Engineer: The target is a bacterial ABM domain-containing protein: MYIVNVPIQIKEGFKEQFVAGIKENASHAQNDESGCLQFNVIQDSNDSNRIWVYEVYKDEAAFAAHQQSPHYLKFRGMSDEWRADTSAQGAGRGCANIWPPDDDWS

The starting binder is a nanobody: QVQLQESGGGLVQPGGSLRLSCAASGFISSIPGIYWVRQAPEKGLEWVSTIVWSADETYYKDSVKGRFTVSRDNAKNTLYLQMNSLKPEDAAQYYCAKDDPDSDDYYGPSLRDLYRGQGTQVTVSS

Here is the predicted structure of the unmutated complex.
């Protein structure tokens, strides 16, 4: 499995637009991509402008296909001005699954 | 390796029209998504349009919707941005851009990190 587990900082005043856009992207990913196993959009209770995405793909090729999808490209272009430039640094894109074993996922 | 080159910028009066070109060195149809972006002096990069080649779909920033239109010429390997009813706020350096697969951005690269050409200047003056 190929896992994305990243925070996104939303620019002040753009939370409604960002949340609506990422929900649409997530819905299409789960409905239209056979390689997208899970797509959670999670709000930080201590910072209402911090959103986490937890995305699970069958493999790296499935994530690459997501990044080429119409719904991703739409959201990616539109949402750039809604994100703060101070997005978190470091890893979280391209994580490997350790537990539960990959074969137990369905 | 696909390279992008913008052209067609110039000086126009408010209400005027201009057509920008984005020429690719490879097959432009092999790029899943292309963006038009712009940058005014001393301002950040602004998204203008997303072109989804595989779905034959185009999305526009609300402030340009109805005034700007993307078209394509697969034979010339070129994308066009037709800009009508130009306003002073449209004055900027315009770029066409594609995703950079080597970016380490968490949820896709910032527009400033996208691979793009040199840009073409659009000036709107009364």

Where do they meet?

Analyst: Mostly along the target's helices, especially P70 to E81, with each chain numbered sequentially. The binder's CDR1, CDR2 and framework lie against this stretch, while CDR3 reaches the target's strand residues V6 and I8 and loop residues R83 and R93. All structures and binding outcomes here are computed, not measured.

Engineer: Binder Y35 rests on target R76 and G77, while binder G108 grazes target Y72, R76 and R83. Will the target be bound less tightly after Y35F+G108F?

Analyst: Yes, far less tightly, the prediction says. No reliable pose emerges, so the lost hydroxyl and the added ring cannot be judged separately.

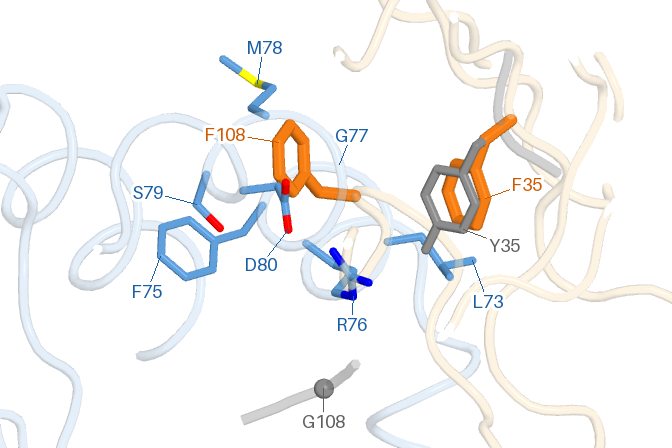
Y35F+G108F overlaid on the earlier pose near target R76 and G77, with old side chains gray, new ones orange and target residues blue. Here and below, any dashes link polar atoms that lie close in one sampled model; the text goes by what most predictions agree on, which may be fewer bonds.

Engineer: Binder S103 hydrogen-bonds through its backbone to target R93. Would S103N help or hurt?

Analyst: Neither, really, as modelled. The asparagine finds no lasting partner, and binder Y107 loses its backbone bond to target R83. Binder L114 settles against target R76, perhaps compensating.

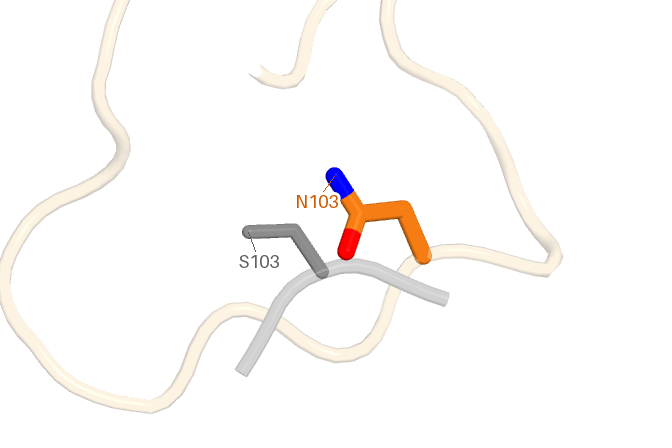
The binder's S103N substitution.

Engineer: Binder E57 skims target P70, and binder L111 has packing and a backbone bond with target D80. Any binding penalty from E57L+L111Y?

Analyst: None predicted, and no bonus either. The tyrosine keeps the D80 contacts and adds packing and a hydrogen bond at target G77. The leucine meets P70 as binder A55 leaves it, which may be an even trade.

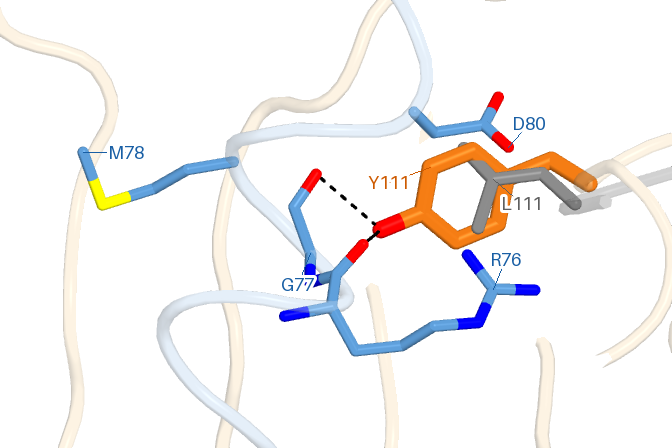
L111Y beside target G77 and D80.

Engineer: Binder G33 and E57 lightly touch target L73 and P70, respectively. Is G33Y+E57M likely to make the binder stickier?

Analyst: No, likely far less sticky. The binder's placement becomes uncertain, leaving no contacts to show which substitution is responsible.

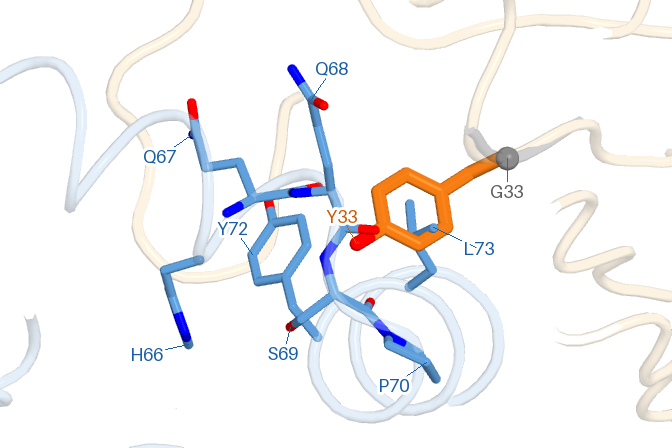
G33Y overlaid on the earlier pose near target P70 and L73.

Engineer: Binder P32 lies against target Q68, and binder Y106 against target V6 and A88. Will binding be looser after P32L+Y106S?

Analyst: Yes, it is predicted to be looser, with no dependable pose. Losing either proline's rigidity or tyrosine's packing could contribute.

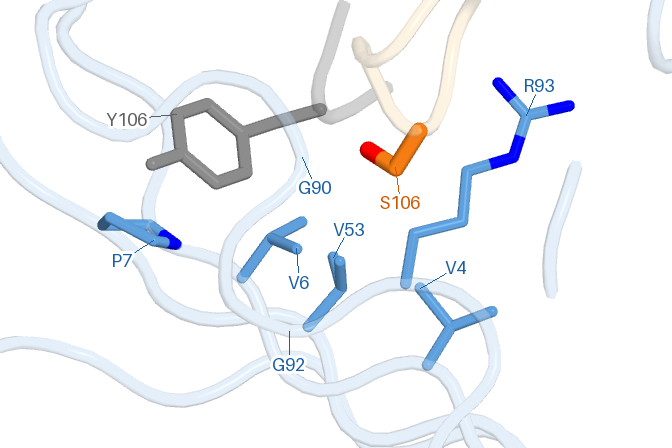
Y106S near target V6, G90 and R93.

Engineer: Binder V52 sits on target P70 and L73, and binder D99 brushes target Y72, L73 and R76. Would V52W+D99W help or hurt?

Analyst: Hurt badly, by the prediction. No convincing complex forms, possibly because two tryptophans are too bulky against this helix.

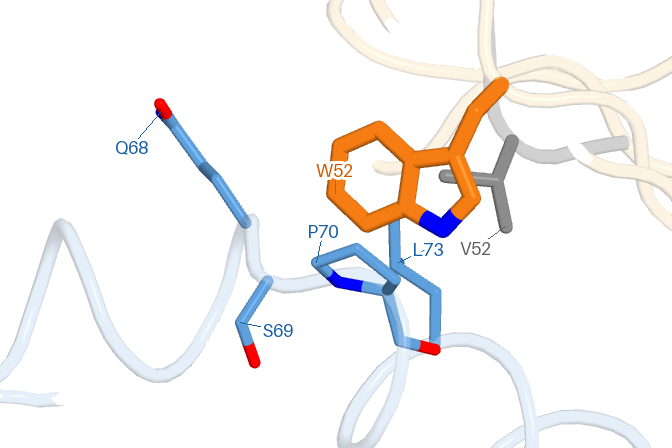
V52W beside target P70 and L73.

Engineer: Binder Y35 covers target R76 and G77, and binder T50 meets target L73. Any penalty from Y35H+T50R?

Analyst: Yes, a large predicted penalty, and the pose is unresolved. A long, positive arginine may sit poorly near target K74 and R76, though replacing Y35 could also matter.

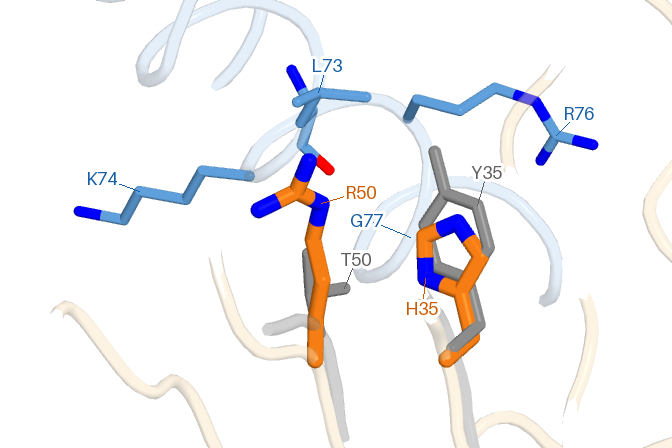
Y35H+T50R overlaid on the earlier pose near target L73, K74 and R76.

Engineer: Binder G108 makes only glancing contact with target Y72, R76 and R83. Is G108Y likely to make the binder stickier?

Analyst: Yes, likely stickier, and this variant replaces the start as the best design so far. The ring nestles against target I8, I22 and F75. Binder Y108 also takes over its neighbor Y107's hydrogen bond to target N25 and backbone bond to target R83. Tyrosine probably fills a greasy pocket that glycine cannot, while offering a polar tip.

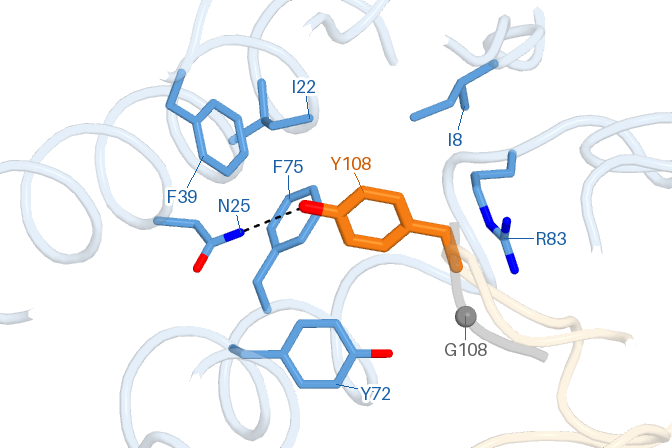
G108Y among target I8, I22, N25 and F75.

Engineer: In that design, binder P32 still meets target Q68, while binder Y106 leans on target R93. Will the target be held less tightly after P32L+Y106H?

Analyst: Yes, less tightly, as computed. The leucine keeps the Q68 contact, and the histidine bonds to target Q89's backbone and touches target G90. These contacts don't explain the loss. Both variants containing P32L fare worse, but neither isolates it.

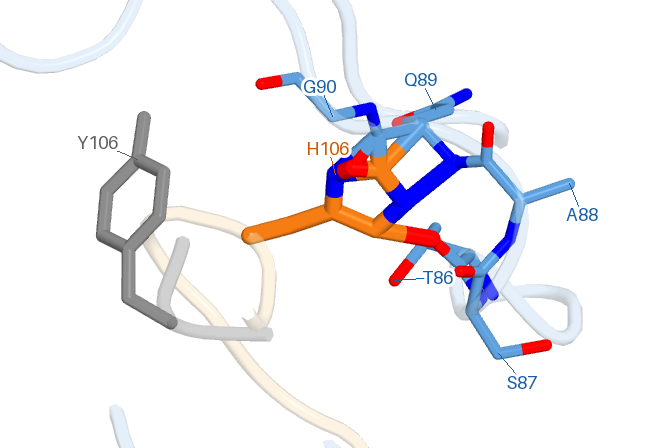
Y106H near target Q89 and G90, with the old binder overlaid on the new pose.

Engineer: Binder T50 now just skims target L73 and G77. Binder Y107 contacts target V4, V6, V53 and F63 and bonds to target E55, while binder Y108 occupies its pocket by target N25. Would T50S+Y107R+Y108F help or hurt?

Analyst: It is predicted to hurt greatly, leaving no trustworthy pose. Both tyrosine hydroxyls vanish and a charge enters largely nonpolar surroundings. These are plausible causes, though the substitutions cannot be separated.

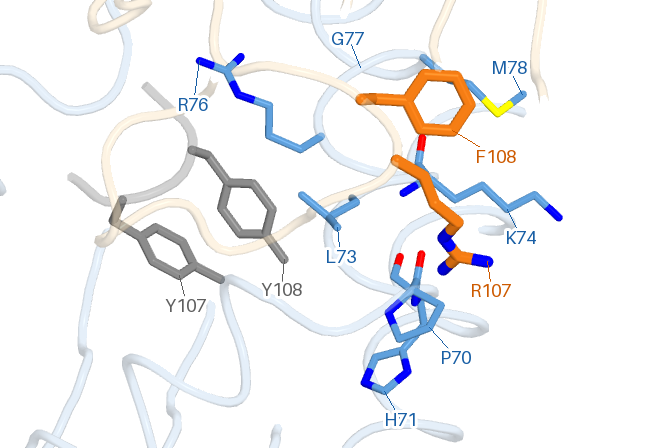
Y107R+Y108F overlaid on the earlier pose, with target L73, R76 and G77.

Engineer: Binder G33 scarcely reaches target L73. Any penalty from G33Y alone?

Analyst: Yes, a heavy one in the prediction, with no settled pose. This position may lack room for a ring, or need a backbone shape that glycine allows.

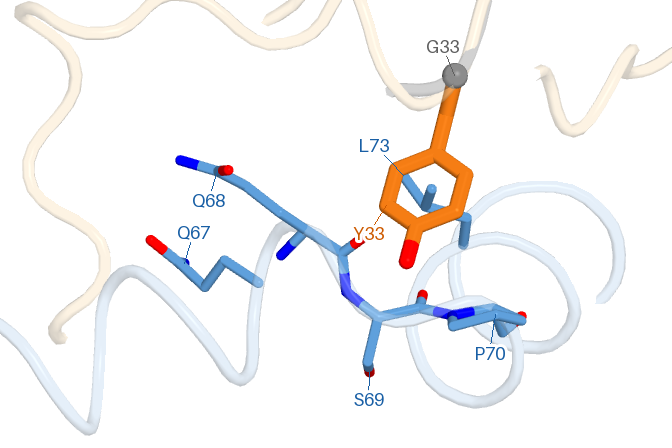
G33Y overlaid on the earlier pose near target Q68, P70 and L73.

Engineer: Binder T50 sits at the edge of target L73 and G77. Is T50N likely to make the binder stickier?

Analyst: No, likely less sticky. The asparagine bonds to L73's backbone and binder Y107 gains target Y72, but binder L114 loses target R76. The new bond may not repay the cost of stripping water from an amide.

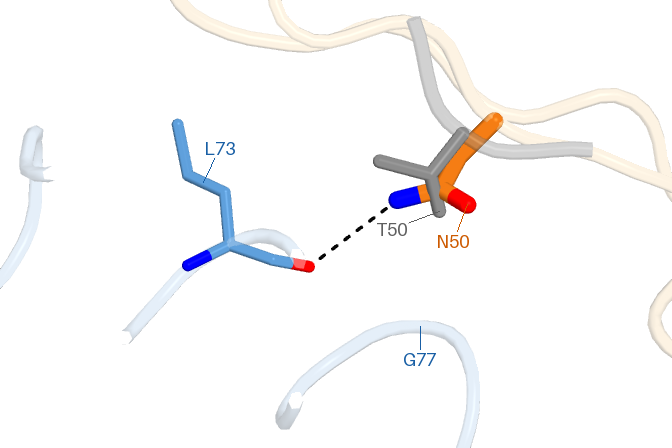
T50N beside target L73 and G77.

Engineer: Binder A55 touches target P70. Binder P109 rests on target R76 and makes backbone bonds to it and target R83. Will binding be less tight after A55V+P109G?

Analyst: No, it is expected to be tighter, making this the best design so far. Valine stays on P70, and glycine keeps both bonds. Binder Y59 gains target M78, and binder E46 no longer sits near the like-charged target E81. Fuller packing or a more relaxed loop might be responsible, so neither substitution gets sole credit.

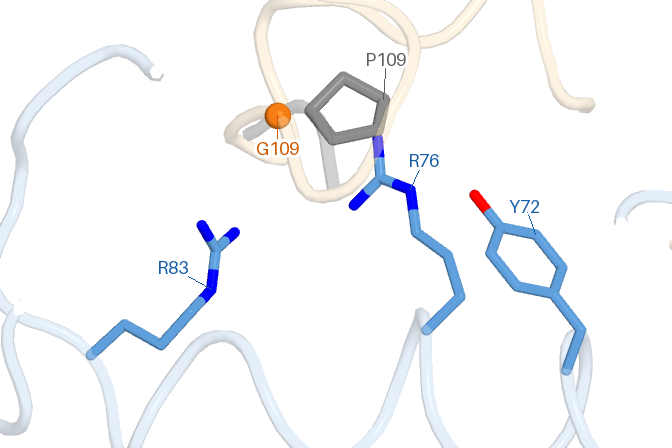
P109G near target Y72, R76 and R83.

Engineer: Binder D104 grazes target R93, and binder D113 grazes target R76. Would D104P+D113Y help or hurt?

Analyst: Neither, really, in the prediction, so the pair is set aside. The proline makes only faint contact, and the tyrosine none that lasts. Binder D105 and Y107 gain bonds to target G90 and R93, respectively, but binder S110 and L114 lose target R76, perhaps cancelling the benefit.

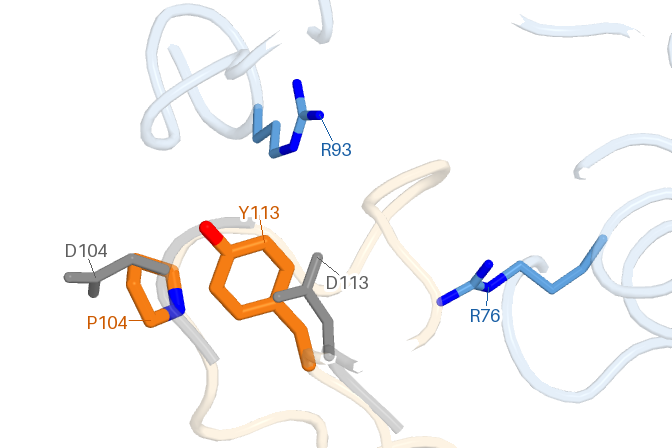
D104P+D113Y with target R76 and R93.

Engineer: Those aspartates remain, then, and binder Y106 currently has no stable partner. Any penalty from D104P+Y106S+D113Y?

Analyst: None; it's a predicted bonus, and all three are carried forward. Binder S106 makes a backbone bond to target R76. Target R93 gains packing and a backbone bond from binder P104, plus a salt bridge from binder D105, although binder D99 loses its bridge to R76. Only Y106S distinguishes this from the previous variant, so serine helps in this setting, perhaps by letting the loop settle closer.

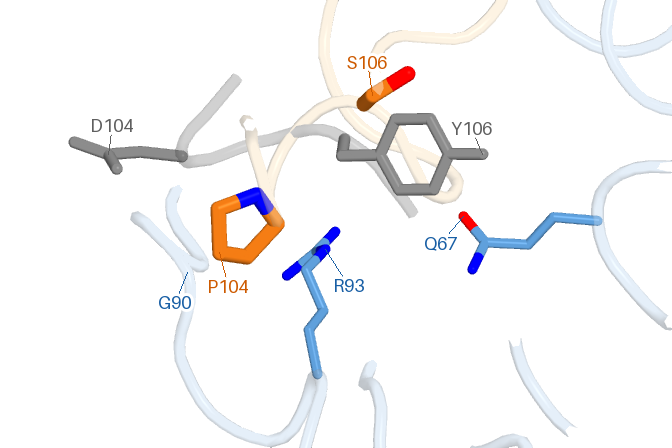
D104P+Y106S near target Q67, G90 and R93.

Engineer: Besides that salt bridge, binder D105 touches target Q89 and bonds to target G90's backbone. Is D105N likely to make the binder stickier?

Analyst: No, likely unchanged, so aspartate stays. Asparagine keeps only the G90 bond, suggesting that the salt bridge adds little.

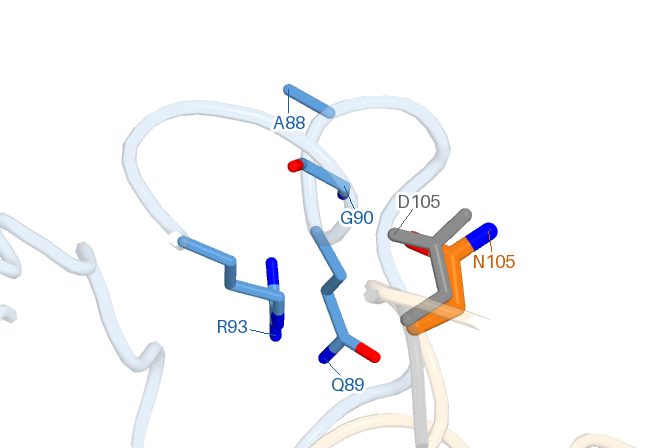
D105N beside target Q89, G90 and R93.

Engineer: Which design comes out best overall?

Analyst: The one carrying A55V+D104P+Y106S+G108Y+P109G+D113Y, which has a confidently modelled interface and is predicted to bind far better than the start: QVQLQESGGGLVQPGGSLRLSCAASGFISSIPGIYWVRQAPEKGLEWVSTIVWSVDETYYKDSVKGRFTVSRDNAKNTLYLQMNSLKPEDAAQYYCAKDDPDSPDSYYGSLRYLYRGQGTQVTVSS

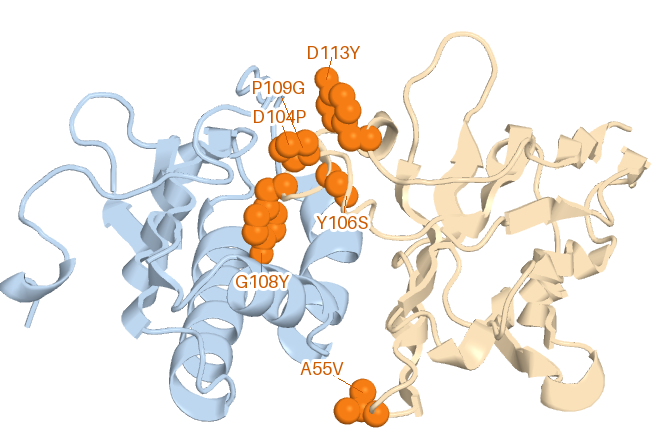
The final complex, with the target pale blue, the binder pale orange and substituted side chains as orange spheres.

Engineer: What does this target want from a binder?

Analyst: The predictions favor two CDR3 tyrosines that combine packing with hydrogen bonds: Y107 by target V4, E55, F63 and H66, and Y108 by target I8, I22, N25 and F75. Around them, they favor compact binder residues that bond through the backbone: P104, S106 and G109. Binder position 105 accepts aspartate or asparagine.

Along the target's helix, the favored binder keeps aromatic Y35, W47 and Y59, modest hydrophobic side chains at 52 and 55, and positive K61 opposite target E81. The predictions argue against G33Y and T50N and, less certainly because they come only in combinations, against replacing binder P32, Y35 or Y107 or putting tryptophans at 52 and 99. Extra contacts alone do not ensure better predicted binding.